The target is an HTH marR-type domain-containing protein from Pseudomonadota.

Target sequence: MRVRDDDLDAVTTIDHDDGDIGEIKDIVGFHIRLAHGACYRHFTETFTELELTQKQVSVMWLVADHPGISQIDLGQRLRMDRATTMTIINRLQARHFLRREKSPTDGRKQALYLTPQGEAMLAEAKLAIREHENWVKSRFTDAEVKTLVELLARIHE

Starting binder sequence: REAVIAKYGLTDEEYDFIFDAVFDQLDDGYPSSEAEDANLEIYESLKAIARDFGREYMEPRGISVEAVLAVAEDVWEHYKELVAAQ

Structure prediction before any mutation:
């Protein structure tokens, strides 16, 4: 006879009063949205001094990793439409962080490269990204971070 | 652009950053809307984005929400041009 188990059930039930998120607090997608908002806000605070957006940093980084990448390939890798991709590339070019060259194999295509100024700005942005990433990870153990990344990747793969 | 910069005393860099930040958020669909009139809901989402960004990030830097909203009107014109070009 297990009388002790019944006592524990009666004592340990604690109802969280989180107000507006009653039964939805068990919904994974709701928590992903809240976590995204918190990360976005911290990212914005961290990068305001550099006057860079997340998409601008992503474009610069991908160009640095793939010198000579075309605008079409860049947009496909970042899952951005052509018009949005052009808007961001034009902004970065106007800030002197990117340059275009005609493709050696197809004169109608544009090959994208970082300028020396773009490389320096990306280096600063990478330090800020490291600080932001550490802020996120500080909430978890190393094992929890590894598991979290694996689990989240299953959603978007 | 020049009119908004002159009216609110913005630098080129401040105007461009506000423009880009507001545009990036609108393009991501944050906050998203499922309104009956898609064009009205997109414009209202833009205004909400601009007010929130202005209040939270720009006012501490001395840039009014009104200036951010004025830049957001230029973002709206750009967005409409992009949609019309497709």
């Amino acid at each position: 006879m297990r009388v002790r188990d019944d006592d524990l059930d009666a004592v340990t039930t604690i109802d969280h009063d989180d107000g507006d998120i009653g039964e939805i607090k068990d919904i994974v997608g709701f928590h992903i949205r809240l976590a995204h908002g918190a990360c976005y806000r911290h990212f914005t605070e961290t990068f305001t001094e550099l006057e860079l957006t997340q998409k601008q940093v992503s474009v610069m980084w991908l160009v640095a990793d793939h010198p000579g990448i075309s605008q079409i390939d860049l947009g496909q890798r970042l899952r951005m439409d052509r018009a949005t991709t052009m808007t961001i590339i034009n902004r970065l070019q106007a800030r002197h962080f990117l340059r275009r060259e005609k493709s050696p194999t197809d004169g109608r295509k544009q090959a994208l490269y970082l300028t020396p100024q773009g490389e320096a700005m990306l280096a600063e942005a990478k330090l800020a990204i490291r600080e932001h990433e550490n802020w996120v990870k500080s909430r978890f153990t190393d094992a929890e971070v590894k598991t979290l990344v694996e689990l989240l990747a299953r959603i978007h793969e | 652009r020049e009119a908004v910069i002159a009216k609110y005393g913005l630098t080129d860099e401040e105007y461009d950053f506000i423009f880009d930040a507001v545009f990036d958020q609108l393009d991501d669909g944050y906050p998203s809307s499922e309104a009956e009139d898609a064009n009205l809901e997109i414009y209202e989402s833009l205004k909400a984005i601009a007010r929130d960004f202005g209040r939270e990030y720009m006012e501490p830097r001395g840039i009014s929400v009104e200036a951010v909203l004025a830049v957001a009107e230029d973002v709206w014109e750009h967005y409409k041009e992009l949609v019309a070009a497709q």

All structures and binding outcomes here are computed predictions that only experiments could confirm.

Q: What does F19→Q do in the binder's second helix?

A: It leaves the score about level, so the starting design remains the current lead. Binder F19 only grazes target R91, which suggests there is little contact to lose. The candidate cannot be placed reliably on the target, so the glutamine's contacts are unknown.

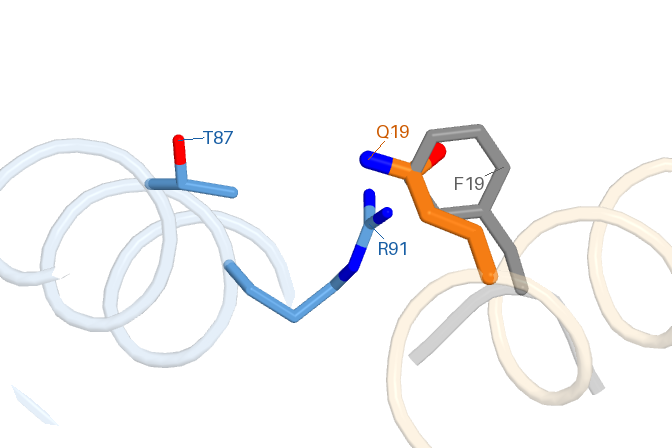
F19→Q is shown with the old side chain in gray, the new one in orange, and target T87 and R91 in blue. Dashes in these pictures mark polar contacts in a single prediction; the description keeps to bonds found in a majority of the models.

Q: How does the binder fare with D20→N in helix 2 and Y57→L in helix 3?

A: This candidate is inferior by the score and is set aside. Binder D20 hydrogen-bonds to target Q56 and forms a salt bridge with target R91, while binder Y57 rests against target T44 and E45. Losing either the charge or the aromatic ring could matter, but the changes come together and yield no dependable pose.

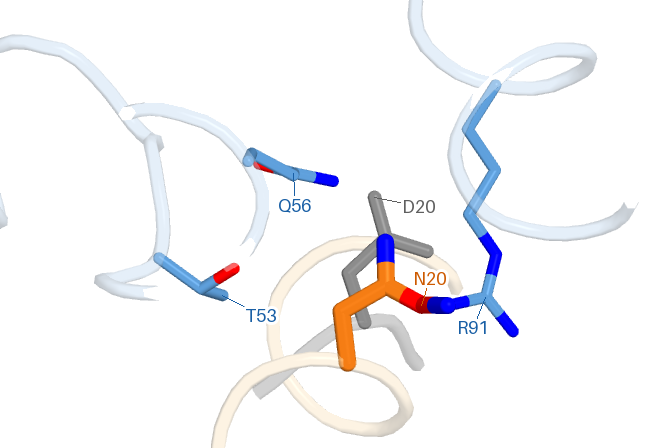
D20→N is shown with target T53, Q56 and R91.

Q: What about D24→I, a turn further along helix 2?

A: By the score it is inferior, and the aspartate stays. Binder D24 hydrogen-bonds to target T53 and lies against target K55. Isoleucine's side chain offers neither charge nor hydrogen bonds, so it probably suits this polar patch poorly, although its placement is uncertain.

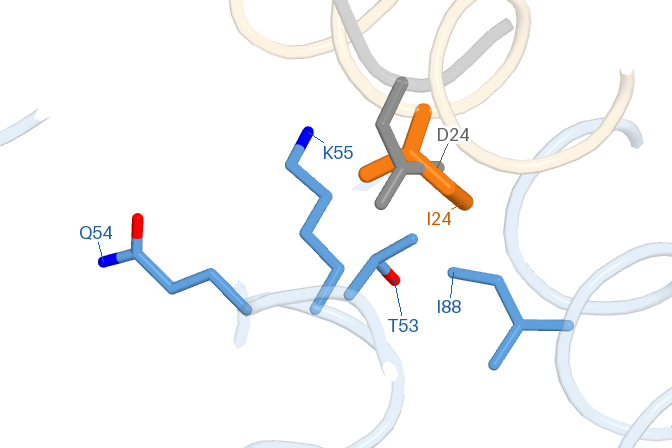
D24→I is shown with target T53, Q54, K55 and I88.

Q: What follows from pairing F53→L with R61→H in helix 3?

A: The pair is inferior to the current lead by the score. Binder F53 only brushes target T44, whereas binder R61 contacts target T48 and forms a salt bridge with target E51. A shorter, mostly neutral histidine would struggle to keep that bridge, but with two changes and no trustworthy pose, the cause remains open.

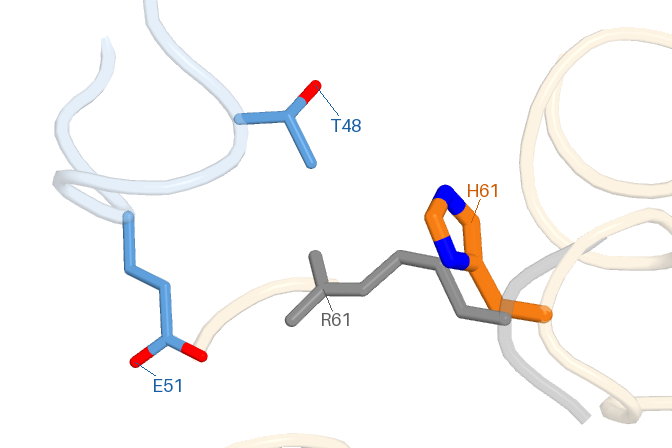
R61→H appears beside target T48 and E51.

Q: How do E13→N, D20→Y and D24→Y work together in helix 2?

A: They give a candidate that is inferior by the score, and none is kept. Binder E13 scarcely reaches target E51, but the two aspartates engage target T53, K55, Q56 and R91. The new contacts cannot be assigned with confidence. Bulky neutral rings plausibly make poor substitutes for small acids beside the target's positive charges.

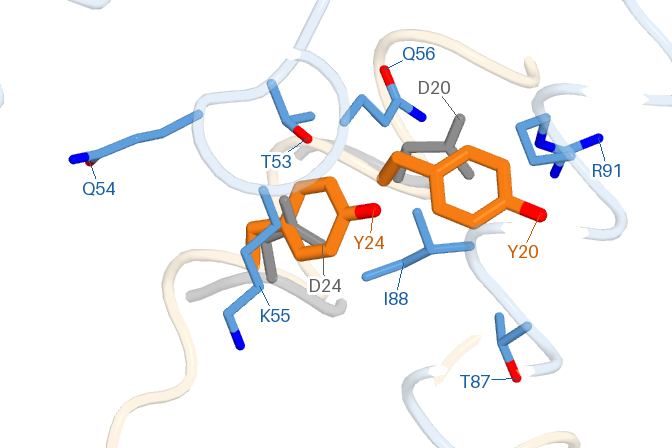
D20→Y and D24→Y are laid onto the earlier design's pose, near target T53, K55, Q56 and R91.

Q: What happens with F17→Y and D27→T, also in helix 2?

A: The candidate is far superior by the score and becomes the current lead. Binder Y17 keeps the ring's packing against target T48, E51 and L52 and adds a hydrogen bond to T48. At binder position 27, aspartate forms a salt bridge with target K55 and a hydrogen bond to target T84, but sits near the negative target D81. Threonine gives up those contacts for a hydrogen bond to K55.

Nearby, binder F19 and F23 gain packing on target R91 and T84, respectively, while binder D16 loses its packing on R91. The added bond at position 17 and relief from repulsion at 27 may both help, but neither change is tested alone.

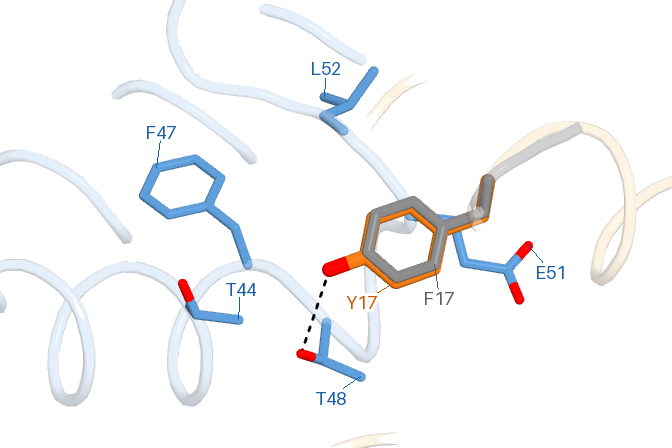
F17→Y is shown among target T44, F47, T48, E51 and L52.

Q: What does Y17→R make of the same site?

A: It is inferior by the score, so tyrosine stays. Arginine forms a salt bridge with target E51 and bonds to the backbone of target T48, but loses the packing on target L52. Binder R61 also loses its own bridge to E51, so the change seems to sacrifice a nonpolar contact merely to swap one bridge for another.

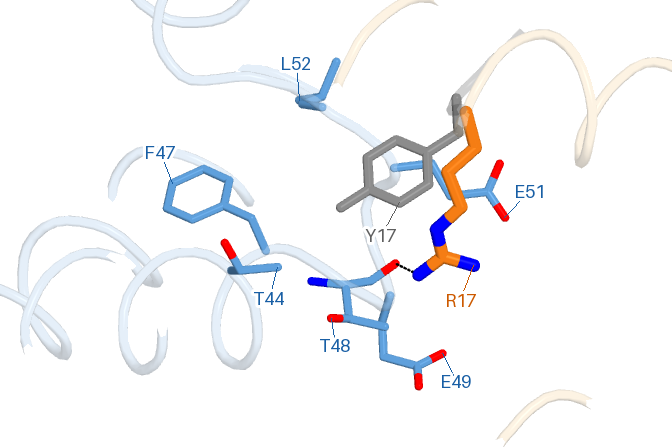
Y17→R is shown with target T48, E51, L52 and their neighbors.

Q: How does Q25→H in helix 2 compare?

A: The score is essentially unchanged, and the current lead keeps glutamine. Both side chains lie against target Y40. Histidine adds a hydrogen bond to it, and binder Y57 gains contact with target E45, yet these additions bring no evident benefit.

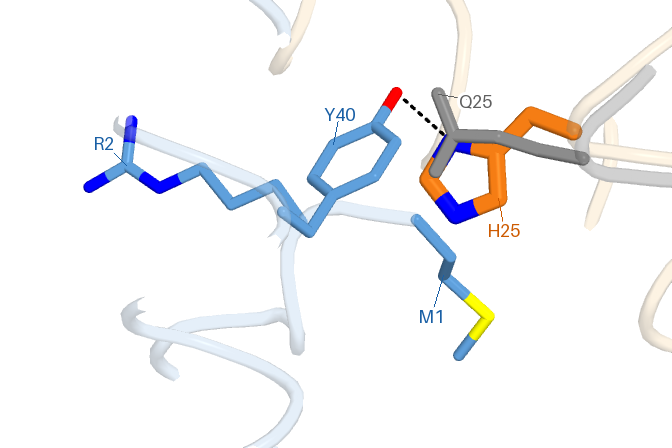
Q25→H appears with target M1, R2 and Y40.

Q: What comes of S32→V, in the loop after helix 2?

A: This change is superior by the score and is carried forward. Valine preserves serine's backbone hydrogen bond to target D81 and adds packing against target A83. That small hydrophobic contact may explain the gain, even though binder S33 loses a hydrogen bond to D81. Packing on target R91 also shifts from binder F19 to D16.

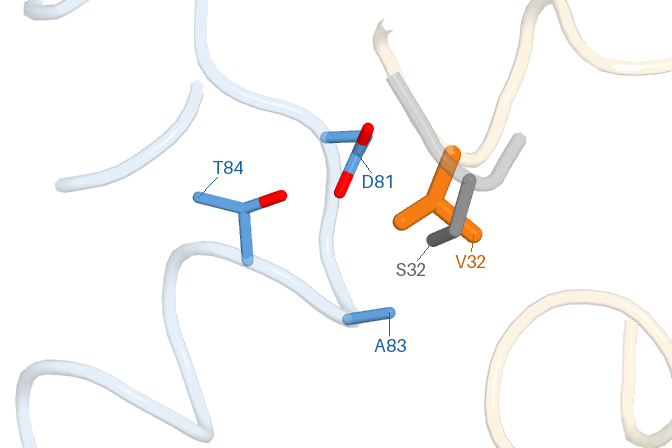
S32→V is shown with target D81, A83 and T84.

Q: What if E56→R reverses a charge in helix 3?

A: The result is superior by the score and takes over as the current lead. Glutamate hardly touches target R41, whereas arginine packs against it, and packing on target R91 returns from binder D16 to F19. Added contact may help, but two positive charges now sit close together, so the contacts do not fully explain the result.

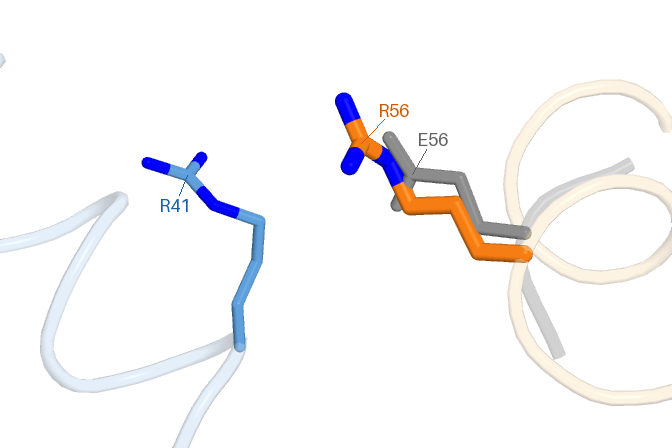
E56→R appears next to target R41.

Q: Where do D24→Y and Q25→W in helix 2, with F53→S in helix 3, leave the binder?

A: It is far inferior by the score, and all three changes are dropped. In the current lead, binder D24 makes a network of hydrogen bonds with target T53 and K55. Tyrosine retains only packing on T53, and binder T27 loses its bond to K55. Binder W25 keeps a hydrogen bond to target Y40 without glutamine's packing, while binder S53 loses phenylalanine's faint contacts. The broken network is a plausible cause, consistent with D24→I, but is not isolated here.

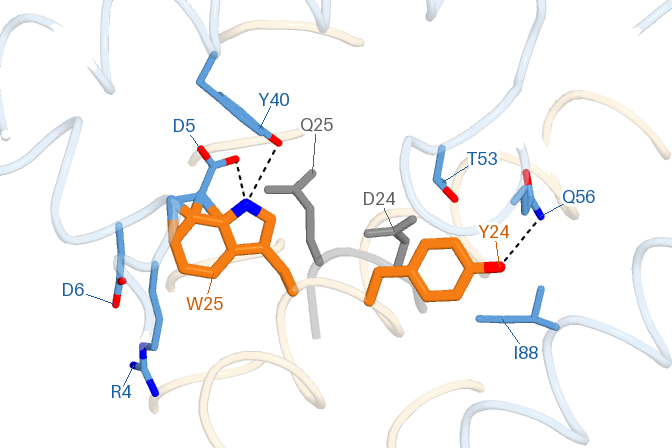
D24→Y and Q25→W are shown with target residues including Y40, T53, Q56 and I88.

Q: What is the effect of E13→S and F19→W in helix 2, plus E59→L in helix 3?

A: Together they are superior by the score, and all three enter the current lead. Binder S13 hydrogen-bonds to target E51, which the like-charged glutamate only skims. The larger ring of binder W19 spans target T87 and R91, where phenylalanine covers only R91, though binder D20 loses its packing on R91. Binder position 59 makes no lasting target contact either way. Both new contacts could contribute, but the credit cannot be divided.

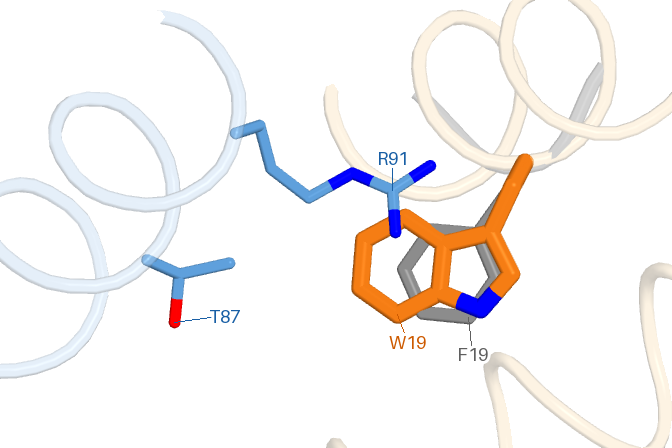
F19→W is shown beside target T87 and R91.

Q: Does lengthening an acid in helix 2 with D16→E matter?

A: The candidate roughly ties by the score, so aspartate remains. Either residue makes a backbone hydrogen bond and a salt bridge with target R91, suggesting that both lengths fit. Binder T27 loses its bond to target K55 at no apparent cost.

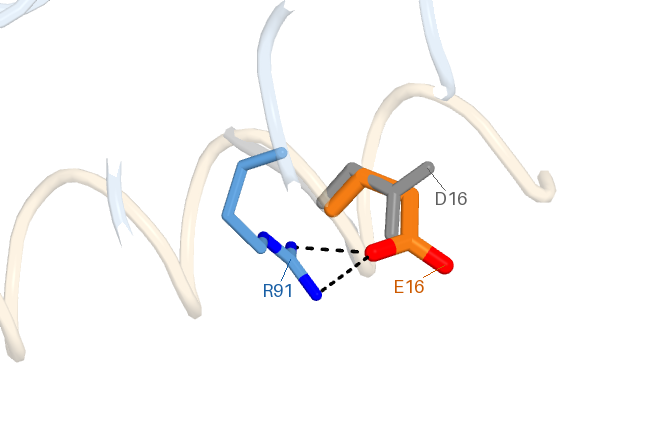
D16→E appears with target R91.

Q: And D20→M, one turn along that helix?

A: It is inferior by the score and is not retained. Methionine lies against target Q56, I88 and R91 but gives up aspartate's hydrogen bond to Q56 and salt bridge with R91. Binder D24 also loses a salt bridge and a hydrogen bond with target K55. Extra packing apparently cannot replace these polar links.

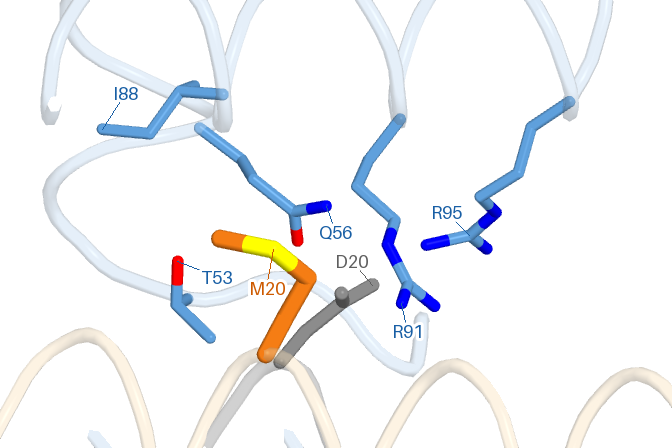
D20→M is shown among target T53, Q56, I88, R91 and R95.

Q: What does E44→Q do in helix 3?

A: It is about even by the score and is not adopted. Neither side chain makes a steady contact with the target, which probably explains why removing the charge matters so little.

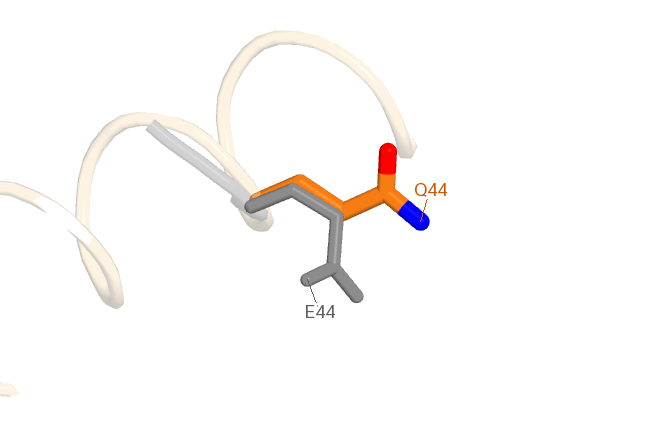
E44→Q is shown with no target residue close enough to draw.

The best design overall carries E13→S, F17→Y, F19→W, D27→T, S32→V, E56→R and E59→L. It is far superior to the start by the score, and its interface is predicted with confidence.

Final binder sequence: REAVIAKYGLTDSEYDYIWDAVFDQLTDGYPVSEAEDANLEIYESLKAIARDFGRRYMLPRGISVEAVLAVAEDVWEHYKELVAAQ

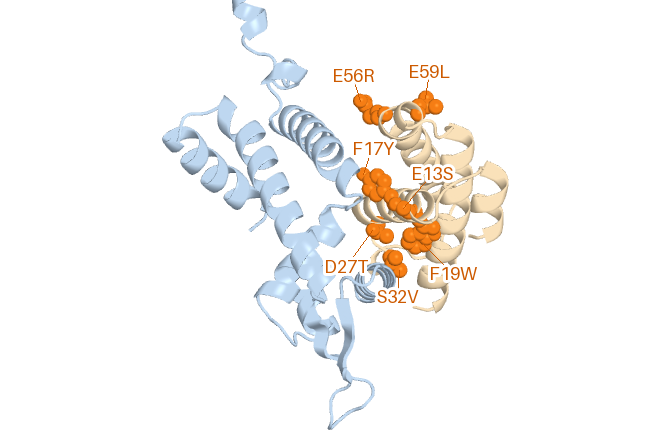
The final complex shows the target in pale blue, the binder in pale orange, and side chains that differ from the start as orange spheres.

Against this target, the predictions favor a binder whose second helix carries most of the interface with acids: D20 for target Q56 and R91, D24 for target T53 and K55, and either aspartate or glutamate at 16 for R91. Aromatic rings flank them, with binder Y17 against target T48 and E51, and binder W19 and F23 across target T84, T87 and R91. The favored combinations also put small neutral polar residues at binder positions 13 and 27, near target acids. Beyond that helix, the predictions prefer valine at 32 against target A83 and arginine at 56 against target R41, with binder Y57 and R61 retained.

They disfavor replacing binder D20 or D24 with hydrophobic side chains, or trading the ring at 17 for arginine. Added packing appears most useful for predicted binding when it leaves the central salt bridges and hydrogen bonds intact.